Tracing a minibinder's interface with a U6 snRNA methyltransferase

The starting design is a 63-residue minibinder that pairs its first strand with a strand of the target, a fungal U6 small nuclear RNA (adenine-(43)-N(6))-methyltransferase, possibly just one domain of it. Every structure and binding effect here is a computed prediction rather than a measurement.

Target sequence: MKRDIIDMRIILPGRRVMNSDKNIYKKDVNFAELASQDVEFKNILKPNGQVDFSDPDSVQQLTKSLLKRDFGLKLNLPPDRLCPAVPNRLNYLLWIQDLLDTSTPSPSLTDDHDPSRQVVGLDVGTGASAIYPLLGCSHYPTWRFACTDTDPHSFTYARQNITQNNLSNRVRLLQTNPDGPLLPLDDLGLDT

Starting design: MTEEERERALEVVDSAIKLLDFWGNDDEDVAVIIIDGEDDEFYVFDVGREKLKELREEIEEES

Here is the predicted structure of the unmutated complex.
Amino acid sequence: MKRDIIDMRIILPGRRVMNSDKNIYKKDVNFAELASQDVEFKNILKPNGQVDFSDPDSVQQLTKSLLKRDFGLKLNLPPDRLCPAVPNRLNYLLWIQDLLDTSTPSPSLTDDHDPSRQVVGLDVGTGASAIYPLLGCSHYPTWRFACTDTDPHSFTYARQNITQNNLSNRVRLLQTNPDGPLLPLDDLGLDT
Amino acid sequence: MTEEERERALEVVDSAIKLLDFWGNDDEDVAVIIIDGEDDEFYVFDVGREKLKELREEIEEES
Repeated sequence: MKRDIIDMRIILPGRRVMNSDKNIYKKDVNFAELASQDVEFKNILKPNGQVDFSDPDSVQQLTKSLLKRDFGLKLNLPPDRLCPAVPNRLNYLLWIQDLLDTSTPSPSLTDDHDPSRQVVGLDVGTGASAIYPLLGCSHYPTWRFACTDTDPHSFTYARQNITQNNLSNRVRLLQTNPDGPLLPLDDLGLDT
Repeated sequence: MTEEERERALEVVDSAIKLLDFWGNDDEDVAVIIIDGEDDEFYVFDVGREKLKELREEIEEES
């Protein structure tokens, strides 16, 4: 119980954030390899084989191409919204799973992982991408999410992204007010 | 903890309890995670609904 409060402290990524053994992006992404299998990505590479990170459309395409290749996810984003950094977002989810594996209510002497364990998540301010629900549900079959956003433009795109990836039964999206509760389910009731 | 920290902690724990109620999951072997990506805040609860209610009471008693 007291350990649970300590374990629930805000943890910002530091030098231990990257899980070098589990994160497929622990090495830099090979752009030539990605371009060989993704014509949309090939079309945004500069002649020197690098991504123009100052170009929002190029950064967005990199994200889309990584999600498609590595997770089978389809992503649409408006041009005026932040593009999530997939390697960093994945690293946070991997780190959360490591915490769960070591913080069981009945700790095992072996500290064995239970990949079938149910997880329910809330992603506050999920953004137009809904990246955490998408990655979490794709990478971990037993995870489910609620997610919220206050911005109607972001909400519209997040709903499209959840729906086009067939995640509507595992991800519940709510539009919220910035002055309201984090999770206003009591006020909205169940969606049937 | 400060009053603001206590209010935030209570809001987070209450959201975790609501999340379990929403999915209709009565299993104590369900973990809850809460992500606030704008502030890079991550909360991980490796306990069930009844333990979350006990945690909420403990937070209310801290000043």

Below, binder residues are spelled out and three-letter names belong to the target. The binder's alanine 31, isoleucine 33 and isoleucine 35 form backbone hydrogen bonds along Gln118 to Val124. Its first helix covers Val120 and Leu183, and its second strand lies against Tyr92, Ile96 and Leu100. Each mutant is compared with the incumbent, the best design so far.

The first mutant swaps isoleucine 34 to valine, valine 44 to isoleucine and glutamate 62 to leucine. Originally, position 34 touches Leu122, 44 touches Met8, Ile96 and Leu100, and 62 has no steady partner. Predicted binding is about unchanged, so the start remains the incumbent. Valine keeps Leu122, while isoleucine trades Met8 for Ile11 and a backbone bond to Arg9. Similar branched side chains seem interchangeable here.

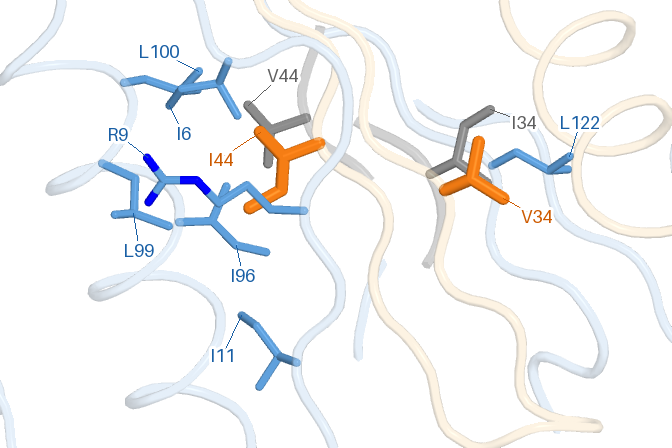
Valine 44 to isoleucine and isoleucine 34 to valine near Ile11, Ile96, Leu100 and Leu122, with old side chains gray, new ones orange and target residues blue. Only one of the repeated predictions is pictured each time, with dashes for its possible hydrogen bonds; the discussion ignores those that don't recur across predictions.

Next come glutamate 11 to alanine, valine 32 to threonine and glutamate 41 to methionine. The old residues respectively hydrogen-bond to Leu182's backbone, rest on Val120 and graze Ile10. In silico, the mutant ties. Alanine and threonine still touch their partners and methionine only skims the surface, suggesting that the lost hydrogen bond matters little.

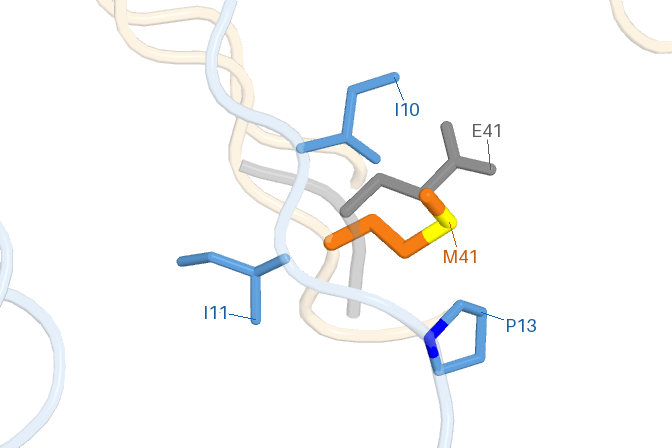
Glutamate 41 to methionine beside Ile10, Ile11 and Pro13.

Aspartate 29 to valine is combined with glutamate 38 to valine and glutamate 41 to aspartate. Aspartate 29 forms a salt bridge with Arg117 but sits near the like-charged Asp114; the glutamates make little contact. Predicted binding holds level. The binder shifts and valine 29 meets Gln118 and Val120, so losing an attraction and a repulsion together may roughly balance.

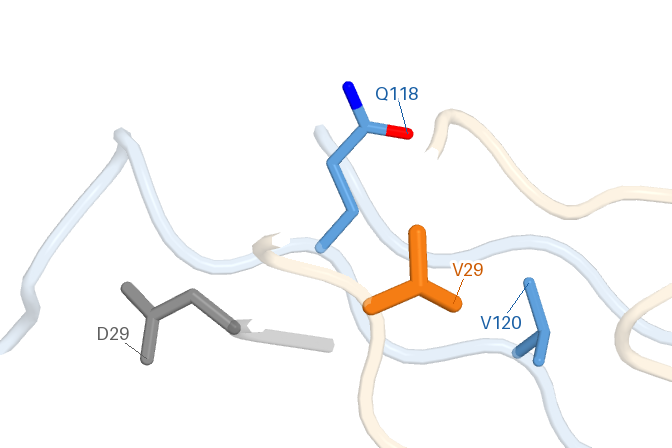
Aspartate 29 to valine near Gln118 and Val120, with the old binder overlaid on the new pose.

Another mutant swaps isoleucine 35 to tyrosine, valine 44 to alanine and aspartate 46 to threonine. Isoleucine 35 pairs with the target strand and touches Tyr132, valine 44 meets Met8, Ile96 and Leu100, and aspartate 46 touches Leu100 and bridges to Arg117. The result is a large predicted loss. The pose moves, position 35 loses its pairing, alanine retains only Ile96, and threonine reaches Leu99 and Leu100 without a salt bridge. Weakening several anchors together probably explains it.

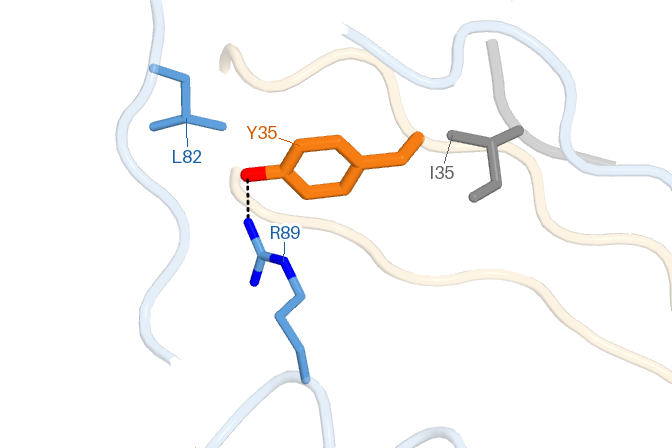
Isoleucine 35 to tyrosine with Leu82 and Arg89, the old binder overlaid on the new pose.

Lysine 18 to phenylalanine arrives with isoleucine 34 to glycine and glutamate 58 to aspartate. The lysine hydrogen-bonds to Leu183's backbone, the isoleucine contacts Leu122, and the glutamate brushes Ile5. This mutant badly underperforms in silico. Phenylalanine finds Leu183, Leu185, Leu188 and Leu190, but glycine nearly abandons Leu122. Flexible glycine may also loosen the strand, though no swap is tested alone.

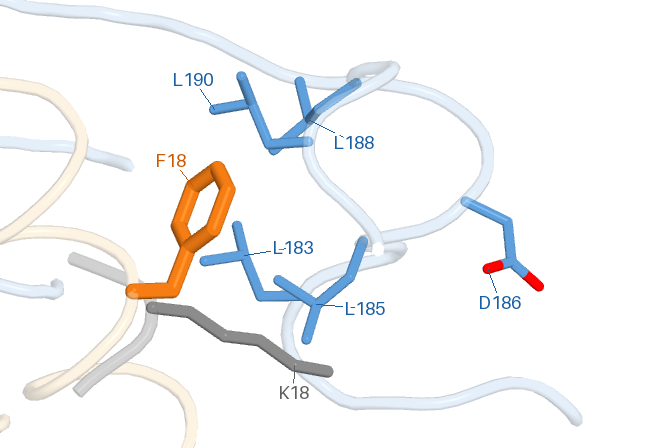
Lysine 18 to phenylalanine among Leu183, Leu185, Leu188 and Leu190.

Now the swaps are isoleucine 33 to valine, isoleucine 35 to proline and phenylalanine 42 to methionine. Both isoleucines pair with the target strand, with 33 also reaching Ile96, Val119, Trp143 and Phe145; phenylalanine touches Tyr92, Ile96 and Tyr132. There is no clear predicted change. Methionine keeps those partners, but the binder shifts and both strand positions lose their pairing, as might follow from proline's missing backbone NH. The contacts do not explain the tie.

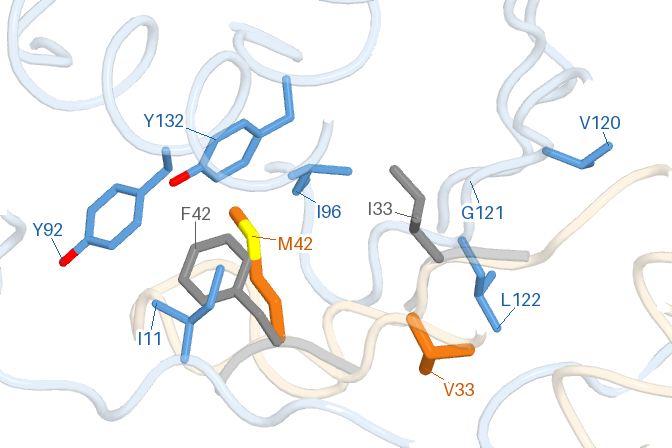
Phenylalanine 42 to methionine and isoleucine 33 to valine near Tyr92, Ile96, Leu122 and Tyr132.

Isoleucine 35 to tyrosine returns, with arginine 8 to serine and aspartate 40 to tryptophan. Unlike the strand-paired isoleucine, arginine only grazes Leu182, and aspartate Ile10 to Leu12. Predicted binding stays comparable. In a shifted pose, tyrosine rests on Val124 and Leu182, tryptophan skims Arg89 and Tyr132, and serine has no steady contact. Tyrosine 35 therefore need not cause a loss by itself.

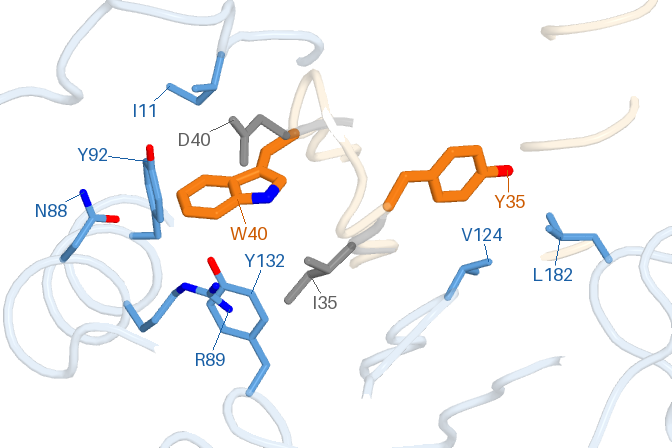
Isoleucine 35 to tyrosine and aspartate 40 to tryptophan near Arg89, Val124, Tyr132 and Leu182.

The next mutant carries arginine 8 to tryptophan, phenylalanine 22 to arginine and alanine 31 to threonine. Beforehand, arginine brushes Leu182, phenylalanine meets Arg172, Leu185 and Leu190, and alanine touches Leu100 while pairing with the target strand. The computed outcome is a draw. Threonine preserves alanine's contacts, and tryptophan settles on Leu182, perhaps offsetting arginine 22's faint contact with Leu185.

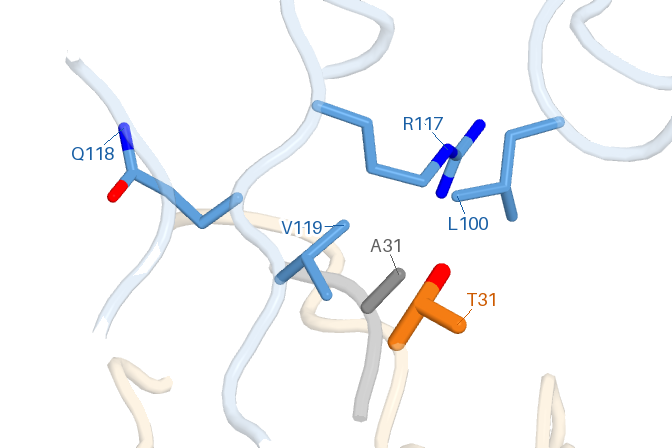
Alanine 31 to threonine beside Leu100, Gln118 and Val119.

In the first helix, glutamate 11 to aspartate joins lysine 18 to tyrosine and leucine 19 to tyrosine. The charged residues bond to the backbones of Leu182 and Leu183, while leucine covers Val120 to Leu122 and Leu183. Predicted binding is much weaker. Both hydrogen bonds disappear, although tyrosine 18 reaches the leucine cluster. Tyrosine 19 bonds to the Gly121 and Ala146 backbones but leaves Leu122 and Leu183; its bulky, polar ring may fit this hydrophobic patch poorly.

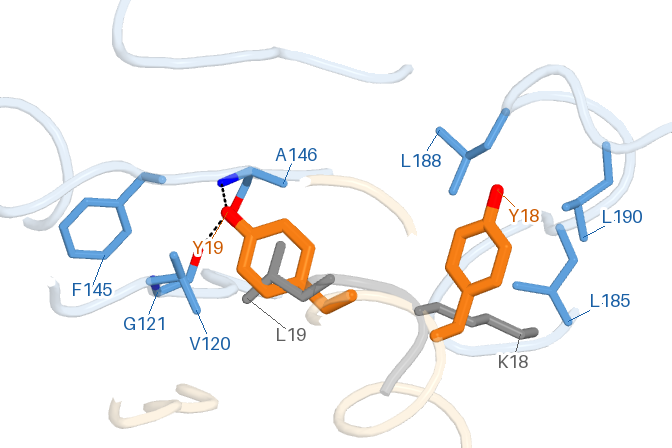
Leucine 19 to tyrosine and lysine 18 to tyrosine near Gly121, Ala146, Leu185 and Leu188.

Isoleucine 33 to methionine comes with tyrosine 43 to glutamate and aspartate 46 to glutamate. The isoleucine nestles among Ile96, Val119, Trp143 and Phe145, tyrosine grazes Met8 and Ile10, and aspartate bridges to Arg117. A large predicted loss follows. Methionine keeps most contacts, but the pose shifts, glutamate 43 makes only glancing ones, and glutamate 46 leaves Arg117 and Leu100. Losing that anchor plausibly contributes.

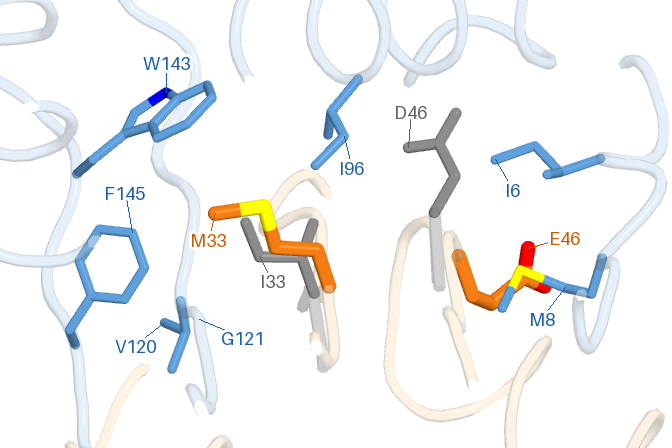
Isoleucine 33 to methionine and aspartate 46 to glutamate with Ile6, Met8, Ile96 and Phe145.

Isoleucine 33 to valine reappears, alongside glycine 37 to glutamine and phenylalanine 42 to isoleucine. Isoleucine fills the site around Ile96, glycine just reaches Val124, and phenylalanine meets Tyr92, Ile96 and Tyr132. This mutant outperforms in silico and becomes the incumbent, carrying all three swaps forward. Glutamine hydrogen-bonds to Arg89, Asp123 and the Gly125 backbone, pairs with Val124 and touches Tyr132. Valine keeps the strand pairing, and isoleucine 42 adds a backbone bond to Ile11. The extended hydrogen bonding probably helps, though the credit cannot be divided.

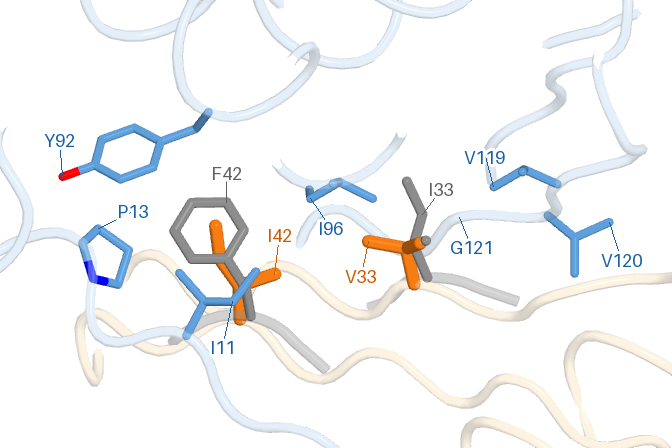
Isoleucine 33 to valine and phenylalanine 42 to isoleucine near Ile11, Tyr92, Ile96 and Val119.

On this background come phenylalanine 22 to leucine, aspartate 40 to tyrosine and phenylalanine 45 to leucine. The old residues touch Arg172 and Leu188, Pro13, and Met8, respectively. Neither a gain nor a loss is predicted. Leucine 22 meets Arg172 and Leu185, tyrosine only skims Ile11 to Pro13, and leucine 45 loses contact, suggesting that these positions are forgiving.

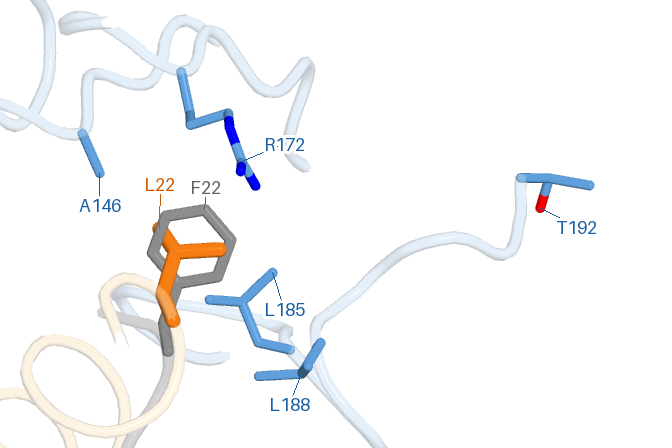
Phenylalanine 22 to leucine near Arg172, Leu185 and Leu188.

Phenylalanine 22 to leucine recurs with glutamate 38 to tyrosine and aspartate 46 to proline. Phenylalanine lies against Arg172 and Leu188, glutamate grazes Val124, and aspartate engages Leu100, Ser103 and Arg117. Predicted binding is stronger, and all three swaps enter the new incumbent. Leucine adds Leu185, while tyrosine covers Val124 and Gly125 and hydrogen-bonds to Thr150. Proline gives up the salt bridge but touches Ser103 and holds Arg117 through its backbone. Since leucine 22 also appeared in a tie, the loop swaps are the likelier contributors.

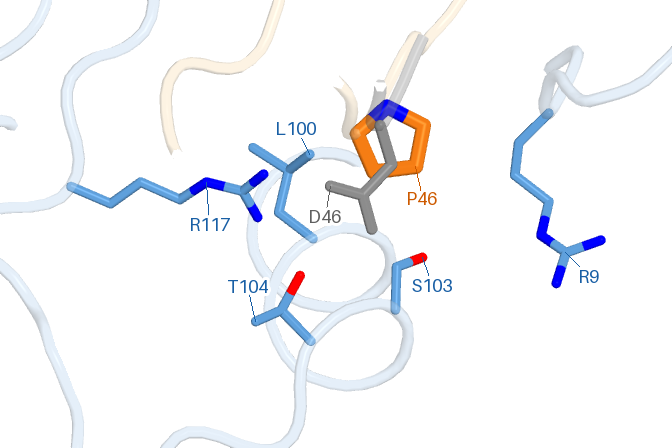
Aspartate 46 to proline beside Leu100, Ser103 and Arg117.

A further mutant swaps glutamate 11 to aspartate, isoleucine 35 to lysine and phenylalanine 45 to leucine. Glutamate touches Leu182, isoleucine pairs with Leu122 and Val124 and contacts Tyr132, and phenylalanine now has no steady partner. It underperforms by a wide margin in silico. Aspartate keeps Leu182 and leucine finds Met8, but lysine loses the pairing as the binder shifts. Tyrosine and proline were tolerated here in earlier ties, so the charge may be the problem, although aspartate 11 has also appeared in a loss before.

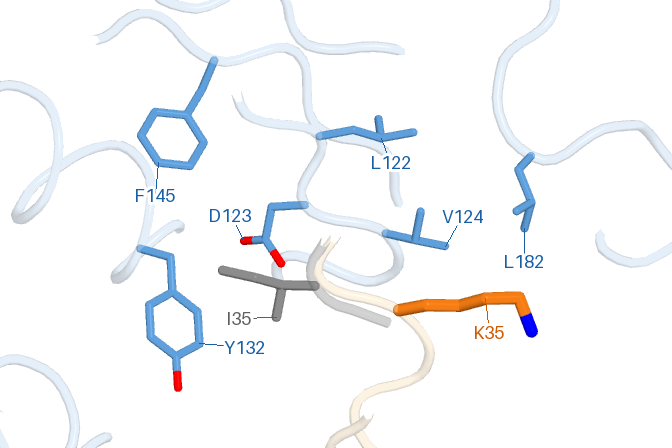
Isoleucine 35 to lysine near Leu122, Val124 and Tyr132.

Leucine 19 to methionine accompanies glutamine 37 to methionine and glutamate 41 to aspartate. Leucine covers Val120 to Leu122 and Leu183, glutamine bonds to Asp123, Val124 and Gly125, and glutamate brushes Ile11. The outcome is a predicted loss. Methionine 19 keeps its predecessor's partners and adds Ala146, and aspartate remains peripheral. Methionine 37 retains only the Val124 backbone bond, so losing glutamine's polar amide is the likeliest cause.

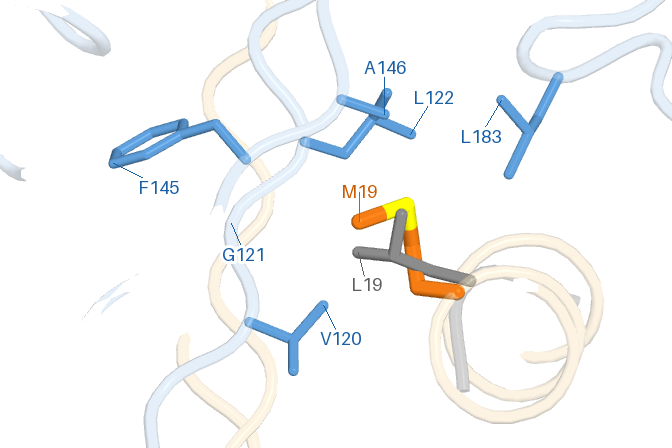
Leucine 19 to methionine among Val120, Leu122, Ala146 and Leu183.

The best design overall carries leucine 22, valine 33, glutamine 37, tyrosine 38, isoleucine 42 and proline 46. It outperforms the start in silico, with a confidently modelled interface.

Final design: MTEEERERALEVVDSAIKLLDLWGNDDEDVAVVIIDQYDDEIYVFPVGREKLKELREEIEEES

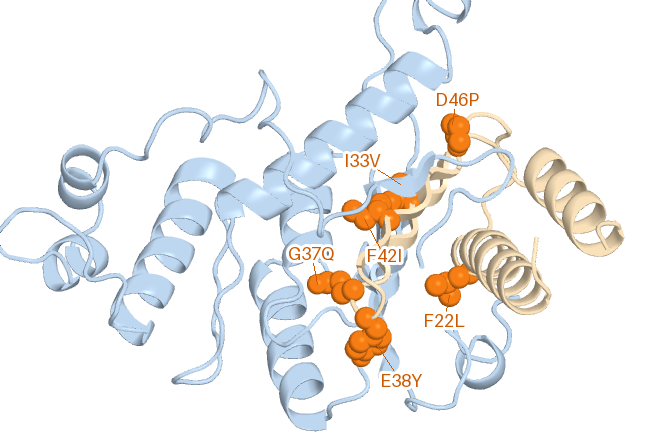
The final complex, with the target pale blue, the binder pale orange and side chains that differ from the start as orange spheres.

The predictions favor a binder strand paired along Gln118 to Val124 through positions 31, 33 and 35, with compact hydrophobic side chains at 33, 42 and 44 around Ile96 and isoleucine at 35 against Tyr132. On the helix, they favor leucine 19 and tryptophan 23 over Val120, although the tryptophan is never varied. In the loops, they favor a hydrogen-bonding amide at 37 for Asp123 and Gly125, tyrosine 38 reaching Thr150, and a residue at 46 that keeps hold of Arg117. The swaps to avoid, each seen only in combination, are aromatic rings at 18 or 19, glycine at 34, lysine at 35, methionine at 37 and alanine at 44, with aspartate at 11 also suspect.